Client: What surface does this minibinder cover on its target, an ankyrin repeat domain-containing protein from Corynebacterium?

The target: MASPTYTAKKGTYEEFLEVFDPEVNDPTDMLLNGLTNKDPETRAAICNDMLDRGADASRVEYGQNALTVLLGRHRHLGSGDAALAQRLVDGGADVNYRERRGSLVLQLAIEIRVDDDEQRRPLYQALFGAEELDLDLPSNAHEPVMSIGEWLRMNADDRPEKLYVLDEFLKAKGY

The starting binder: RTVDDLDEDELFQLADILYMQGIIPEETLKPLFWGLEFIDIDITRAEIKAIYEKYKDKYEAEFNKVIDQ

Structure prediction before any mutation:
């Protein structure tokens, strides 16, 4: 029988529930493992359940927070990922977090693939709606040529057909 | 076959066996699992292989569930 740590990452929600014990297993650990599950429906089910059980959305481990795990592990945006991001922000995940490879949350958010930028609108709502969002942070920690707000503006201008909703959110913030 | 022949799912299964058998603690398991999604899979394989090689003779029966069959 596989561990809850393994099944959160590689199993189905049913397989995870068969081995998960809330009296033994830390729901925050299972949240972070579940965010790496490649099946978008399974990761949504596990992660929402762990948040319902009081998982700490503000946890930072191994140079990542919950938002950078969610947005940095998957090639395509899953149908439940924006709702998860909103719950993570509401639970205290740092929208300004720079993960260990140097990417900010919003950089990961626009690099993840969608079919149409409108699909990213609820994700933009979750991230740009956070009061603590700081668009003046350097886009590159090592060579701070431009801020993240300027970097996003440059990307929206360079790819207007692909980032037309980002353009809307940037204008609302004065970028 | 060896650890080098394992695909990604088999490699994760080996890491889980290491944990479930008490060979590595949870704090060792978590960064291995996190690393496989961010770090080059060859680097993560090397880390798991080093742990396997250190303990392979002591827990041969457990490891053969993945490695030698």
């Amino acid at each position: 029988m596989a561990s809850p740590t393994y099944t959160a990452k590689k199993g189905t929600y049913e397989e995870f529930l068969e081995v998960f014990d809330p009296e033994v297993n830390d729901p925050t650990d299972m949240l972070l493992n579940g965010l790496t599950n490649k099946d978008p429906e399974t990761r949504a089910a596990i992660c929402n359940d762990m948040l319902d059980r009081g998982a700490d959305a503000s946890r930072v481990e191994y140079g990542q927070n919950a938002l950078t795990v969610l947005l940095g592990r998957h090639r395509h945006l899953g149908s439940g990922d924006a709702a998860l991001a909103q719950r993570l922000v509401d639970g205290g995940a740092d929208v300004n977090y720079r993960e260990r490879r140097g990417s900010l949350v919003l950089q990961l958010a626009i690099e993840i693939r969608v079919d149409d930028d409108e699909q990213r609108r609820p994700l933009y709502q979750a991230l740009f709606g956070a009061e603590e969002l700081d668009l003046d942070l350097p886009s590159n920690a090592h060579e701070p040529v431009m801020s993240i707000g300027e970097w996003l503006r440059m990307n929206a201008d360079d790819r207007p057909e692909k980032l037309y909703v980002l353009d809307e959110f940037l204008k609302a913030k004065g970028y | 076959r060896t650890v080098d022949d394992l695909d990604e799912d088999e490699l994760f299964q080996l890491a889980d066996i290491l944990y479930m058998q008490g060979i590595i603690p949870e704090e060792t398991l978590k960064p291995l699992f996190w690393g496989l999604e961010f770090i080059d899979i060859d680097i993560t394989r090397a880390e798991i292989k080093a742990i396997y090689e250190k303990y392979k003779d002591k827990y041969e029966a457990e490891f053969n569930k993945v490695i030698d069959q």

Consultant: Its first helix lies against the target's N-terminal stretch, from S3 to K10. Its second runs from the target's T5 across D29 and L32 to the region from E61 to R73. The structures I describe are computed, as is every verdict on whether a swap strengthens, weakens or maintains binding; none is measured.

Client: The first round is E26Q, in the binder's second helix. How does it fare?

Consultant: It ranks far better than the start and becomes the working design. Binder E26 sat near the target's D29, negative against negative. Glutamine is similar in size but neutral, and hydrogen-bonds to target T5, so relief of repulsion plus a new bond probably explains the gain. The interface also shifts: binder E37 and F38 gain packing on target T36, while binder F33 and W34 lose backbone hydrogen bonds.

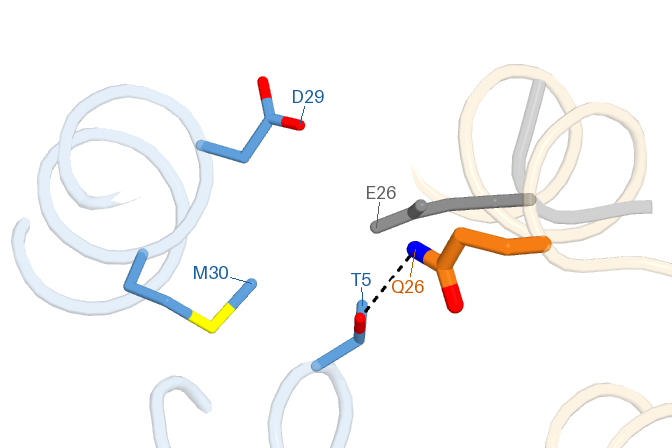
E26Q beside target T5, D29 and M30, with the old side chain gray, the new one orange and target residues blue. The close-ups each come from a single predicted structure, whose polar contacts are dashed; a bond that most other predictions lack is treated as absent in the text.

Client: What about F33E, further along that helix?

Consultant: That ranks far worse and is dropped. The binder's phenylalanine rested against target T5, Y6 and K9; with glutamate, no reliable bound arrangement emerges. A charged group is presumably a poor replacement for a broad nonpolar ring, even beside a lysine.

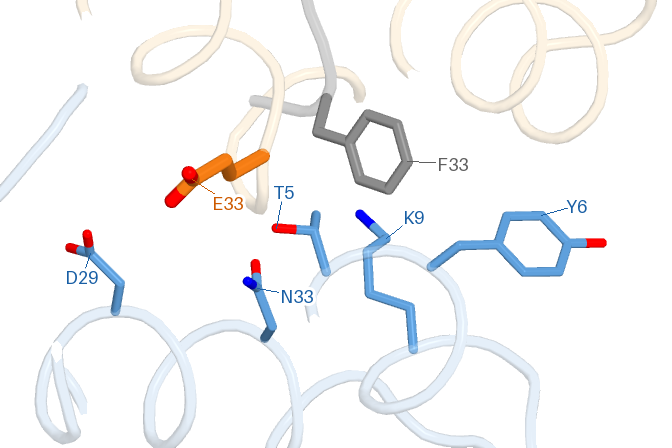
F33E with target T5, Y6, K9, D29 and N33.

Client: And P31R, in the same helix?

Consultant: It ranks better, so it joins the working design. Both proline and arginine lie against target Y62, and binder K30 and W34 now also touch target E61. Arginine's long side chain can lie along an aromatic ring, and removing proline may relax the helix, though this round cannot separate those effects.

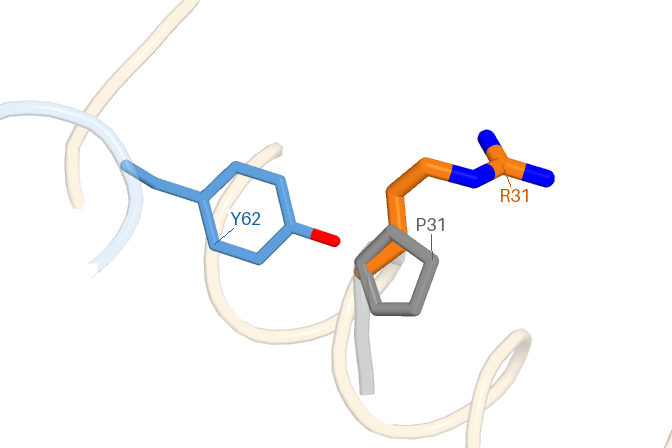
P31R next to target Y62.

Client: What does I67L do in the third helix?

Consultant: The ranking is about level, and I67 stays. Neither side chain keeps a steady hold on the target, so exchanging similar hydrophobic residues here probably leaves the interface alone.

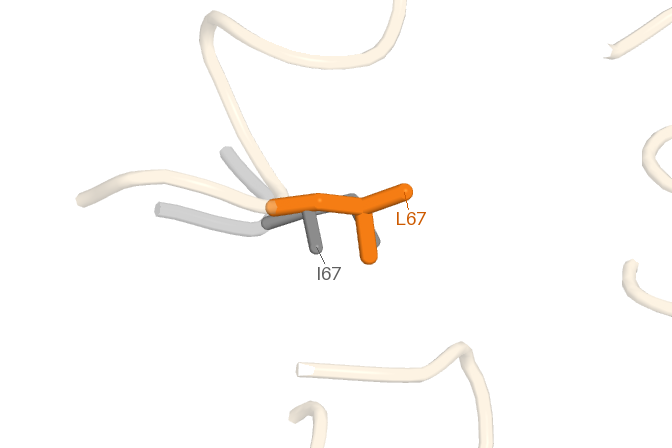
I67L, with no target residue near enough to draw.

Client: How does D16T come out, in the first helix?

Consultant: Far worse than the working design, which keeps D16. The aspartate hydrogen-bonds to both the backbone and the side chain of target S3 and sits against target Y6. With threonine, the complex cannot be modelled with confidence. Its single hydroxyl and shorter reach likely cannot reproduce the carboxylate's grip.

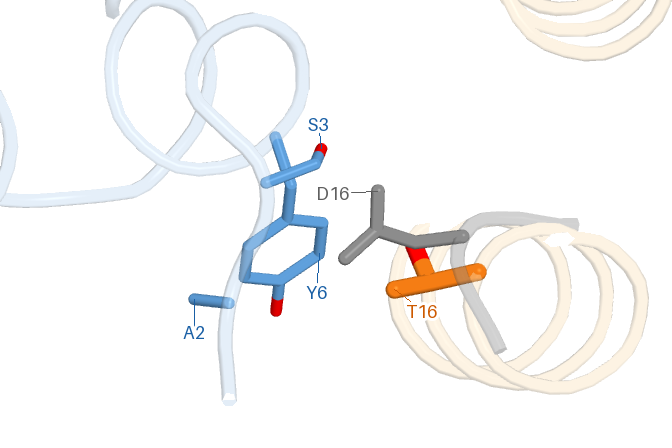
D16T with target A2, S3 and Y6.

Client: What happens with F12E, one turn earlier?

Consultant: The design ranks far worse, and the swap is discarded. Binder F12 nestles against target Y6, K9 and K10. Glutamate still touches them and adds salt bridges to the lysines, but binder M20 loses target A2 and binder Q26 loses its bond to target T5. I infer that charge pairing cannot replace the ring's fit against the tyrosine and the lysines' hydrocarbon stems.

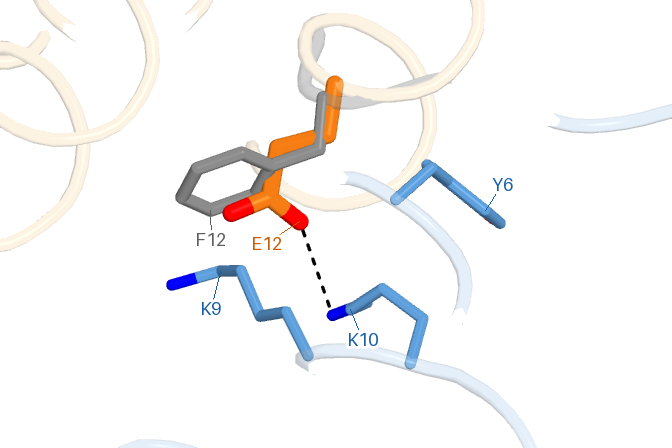
F12E among target Y6, K9 and K10.

Client: And D9N, also in the first helix?

Consultant: It ranks about the same and is not adopted. Binder D9's salt bridge with target K10 becomes a hydrogen bond, which suggests a neutral polar partner serves about as well.

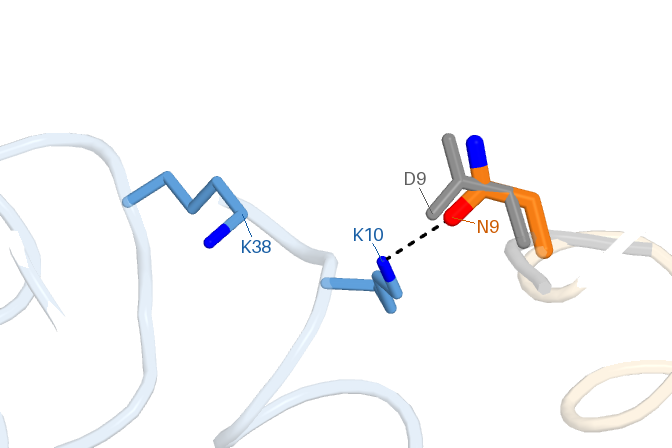
D9N with target K10 and K38.

Client: Where does E27R land, in the second helix?

Consultant: It ranks worse, so the binder keeps E27. Neither residue touches the target consistently, and binder I39 actually gains a contact with target Y62. The contacts leave this decline unexplained.

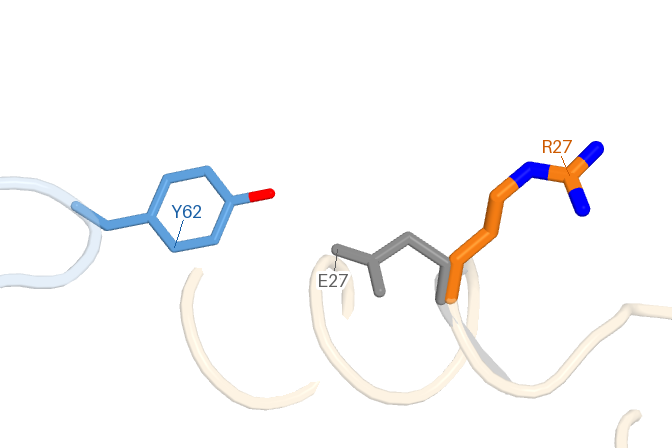
E27R with target Y62.

Client: What about Q26Y?

Consultant: This ranks better and is carried forward. The binder's glutamine bonded to target T5; tyrosine hydrogen-bonds to target D29 instead, and binder I39 picks up target Y62. That I39 contact also appeared with E27R, so it guarantees nothing. Across glutamate, glutamine and tyrosine, the position seems to prefer a neutral hydrogen-bond donor, with tyrosine turning the once repellent D29 into a partner.

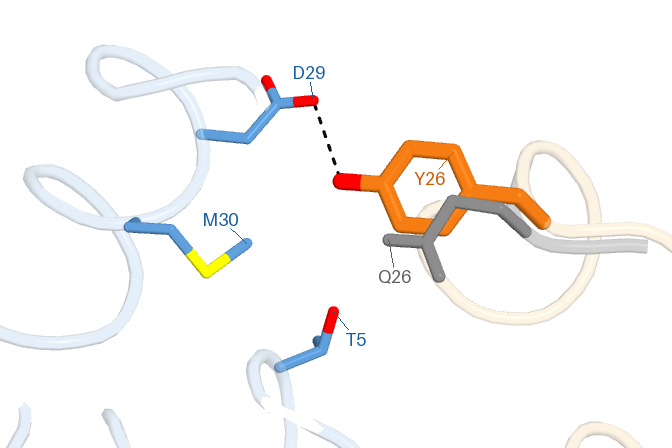
Q26Y beside target T5, D29 and M30.

Client: How does L29P do, a turn further on?

Consultant: It ranks far worse and is set aside. Binder L29 leans on target T5, and the proline version yields no trustworthy docked structure. Proline has less reach and lacks the backbone NH that helices use, so lost packing and helix distortion could both contribute.

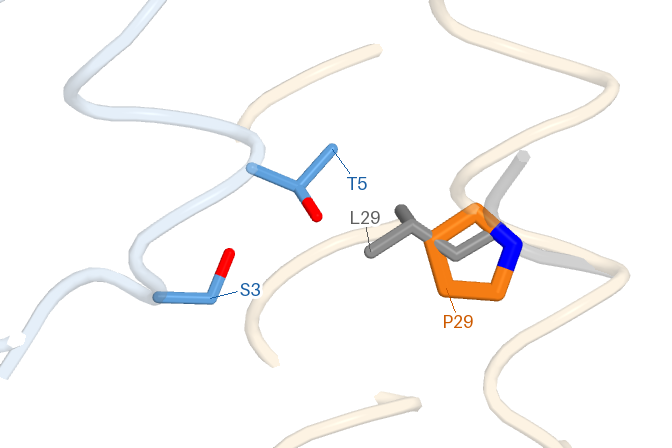
L29P with target S3 and T5.

Client: And F12W, back in the first helix?

Consultant: The result is worse, and F12 remains. Tryptophan meets the same target residues, Y6, K9 and K10, so the contacts alone don't account for it. Taken with F12E, it suggests this spot suits phenylalanine's particular size and nonpolar shape.

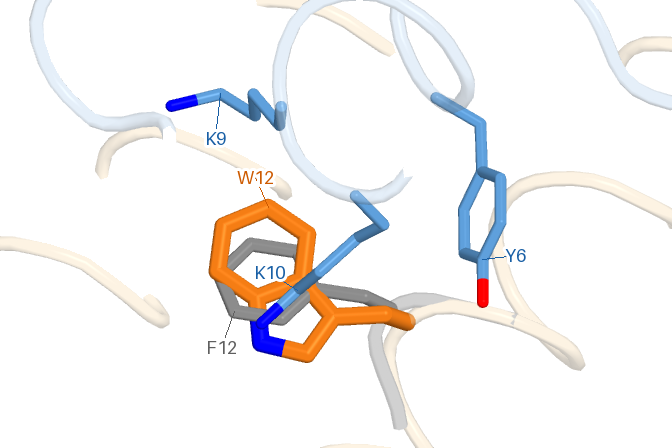
F12W among target Y6, K9 and K10.

Client: What comes of W34E, in the second helix?

Consultant: A far worse ranking, so W34 is retained. The binder's tryptophan spans target L32, E61, Y62, Q64 and V69, whereas glutamate reaches only Y62. Other contacts loosen too, including binder K30's packing on target E61. The large ring probably anchors this partly hydrophobic patch, which a smaller, charged side chain cannot fill.

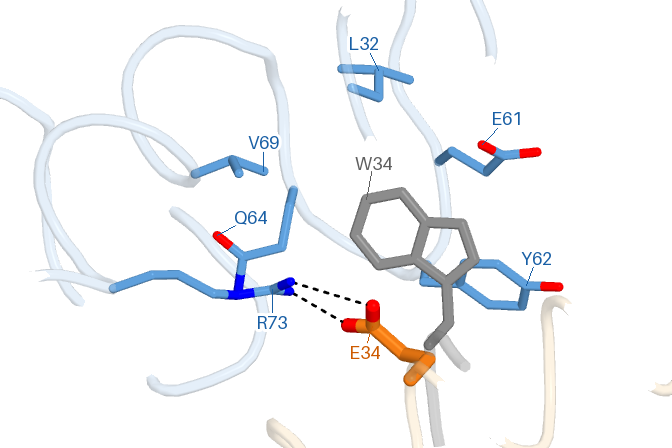
W34E with target L32, E61, Y62, Q64, V69 and R73.

Client: What does D9E change?

Consultant: The ranking holds roughly steady, and D9 stays. Glutamate keeps the salt bridge to target K10 and adds some packing against it. With aspartate, asparagine and glutamate all comparable, this binder position looks tolerant.

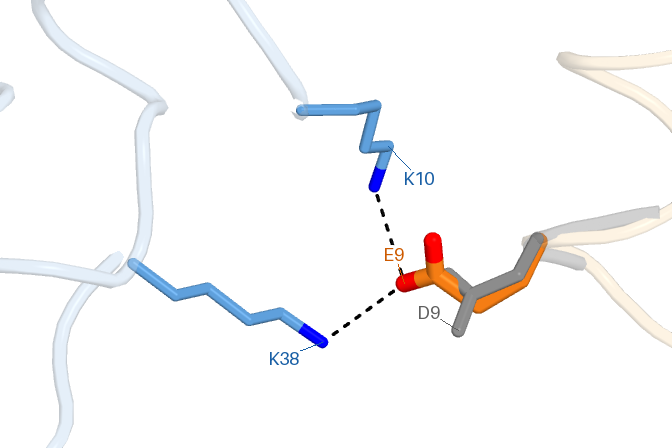
D9E with target K10 and K38.

Client: And K30R, in the second helix?

Consultant: It comes out about even, so the working design keeps lysine. Either side chain forms salt bridges with target D29 and E61 while sitting near the like-charged target R59. Arginine gives up packing on E61, and binder E8 pairs with target R73, to no evident net effect. The shared positive charge is probably what counts.

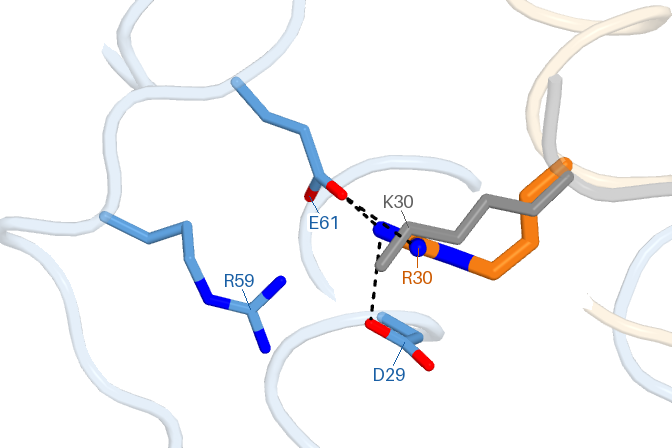
K30R with target D29, R59 and E61.

Client: How about K30P?

Consultant: That ranks far worse and is not kept. Proline has no lasting target contact, so the salt bridges to target D29 and E61 vanish. Binder F12, D16 and I39 lose some packing as well, though binder E8 again pairs with target R73. Lost charge and a disturbed helix are both plausible causes.

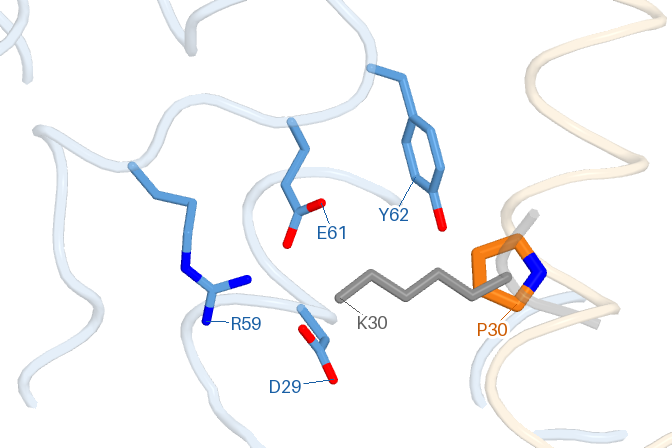
K30P with target D29, R59, E61 and Y62.

Client: Which design is best overall?

Consultant: The one carrying E26Y, reached through glutamine, and P31R. It ranks far better than the start, and its interface is predicted with confidence.

Its sequence: RTVDDLDEDELFQLADILYMQGIIPYETLKRLFWGLEFIDIDITRAEIKAIYEKYKDKYEAEFNKVIDQ

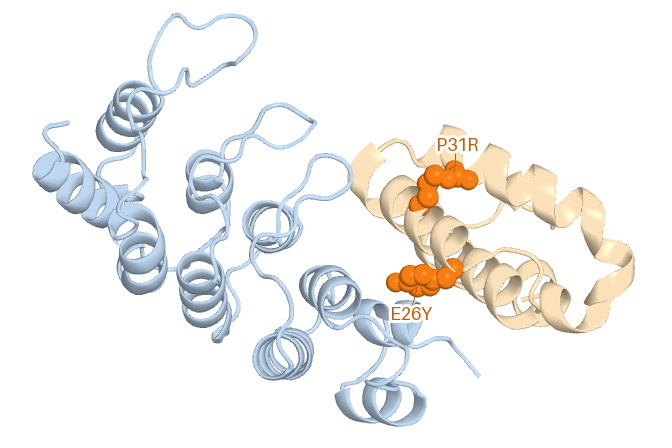
The whole final complex, target pale blue and binder pale orange, with side chains that differ from the start as orange spheres.

Client: So what does this target want from a binder?

Consultant: The predictions favor aromatic anchors: binder F12 against target Y6, K9 and K10, binder F33 against target T5, Y6 and K9, and binder W34 across the patch around target L32, Y62 and V69. They also favor aspartate at binder 16 to grip target S3, and leucine at binder 29 against target T5.

Near the target's acidic D29 and E61, they favor a neutral donor at binder 26, tyrosine being the best tried, and lysine or arginine at binder 30. Arginine is preferred to proline at binder 31, beside target Y62. Binder positions 9 and 67 tolerate conservative swaps.

In the binder, they argue against glutamate at 26 or in place of the aromatic anchors, even where it makes salt bridges. Proline at 29 or 30, threonine at 16, tryptophan at 12 and arginine at 27 are also best avoided.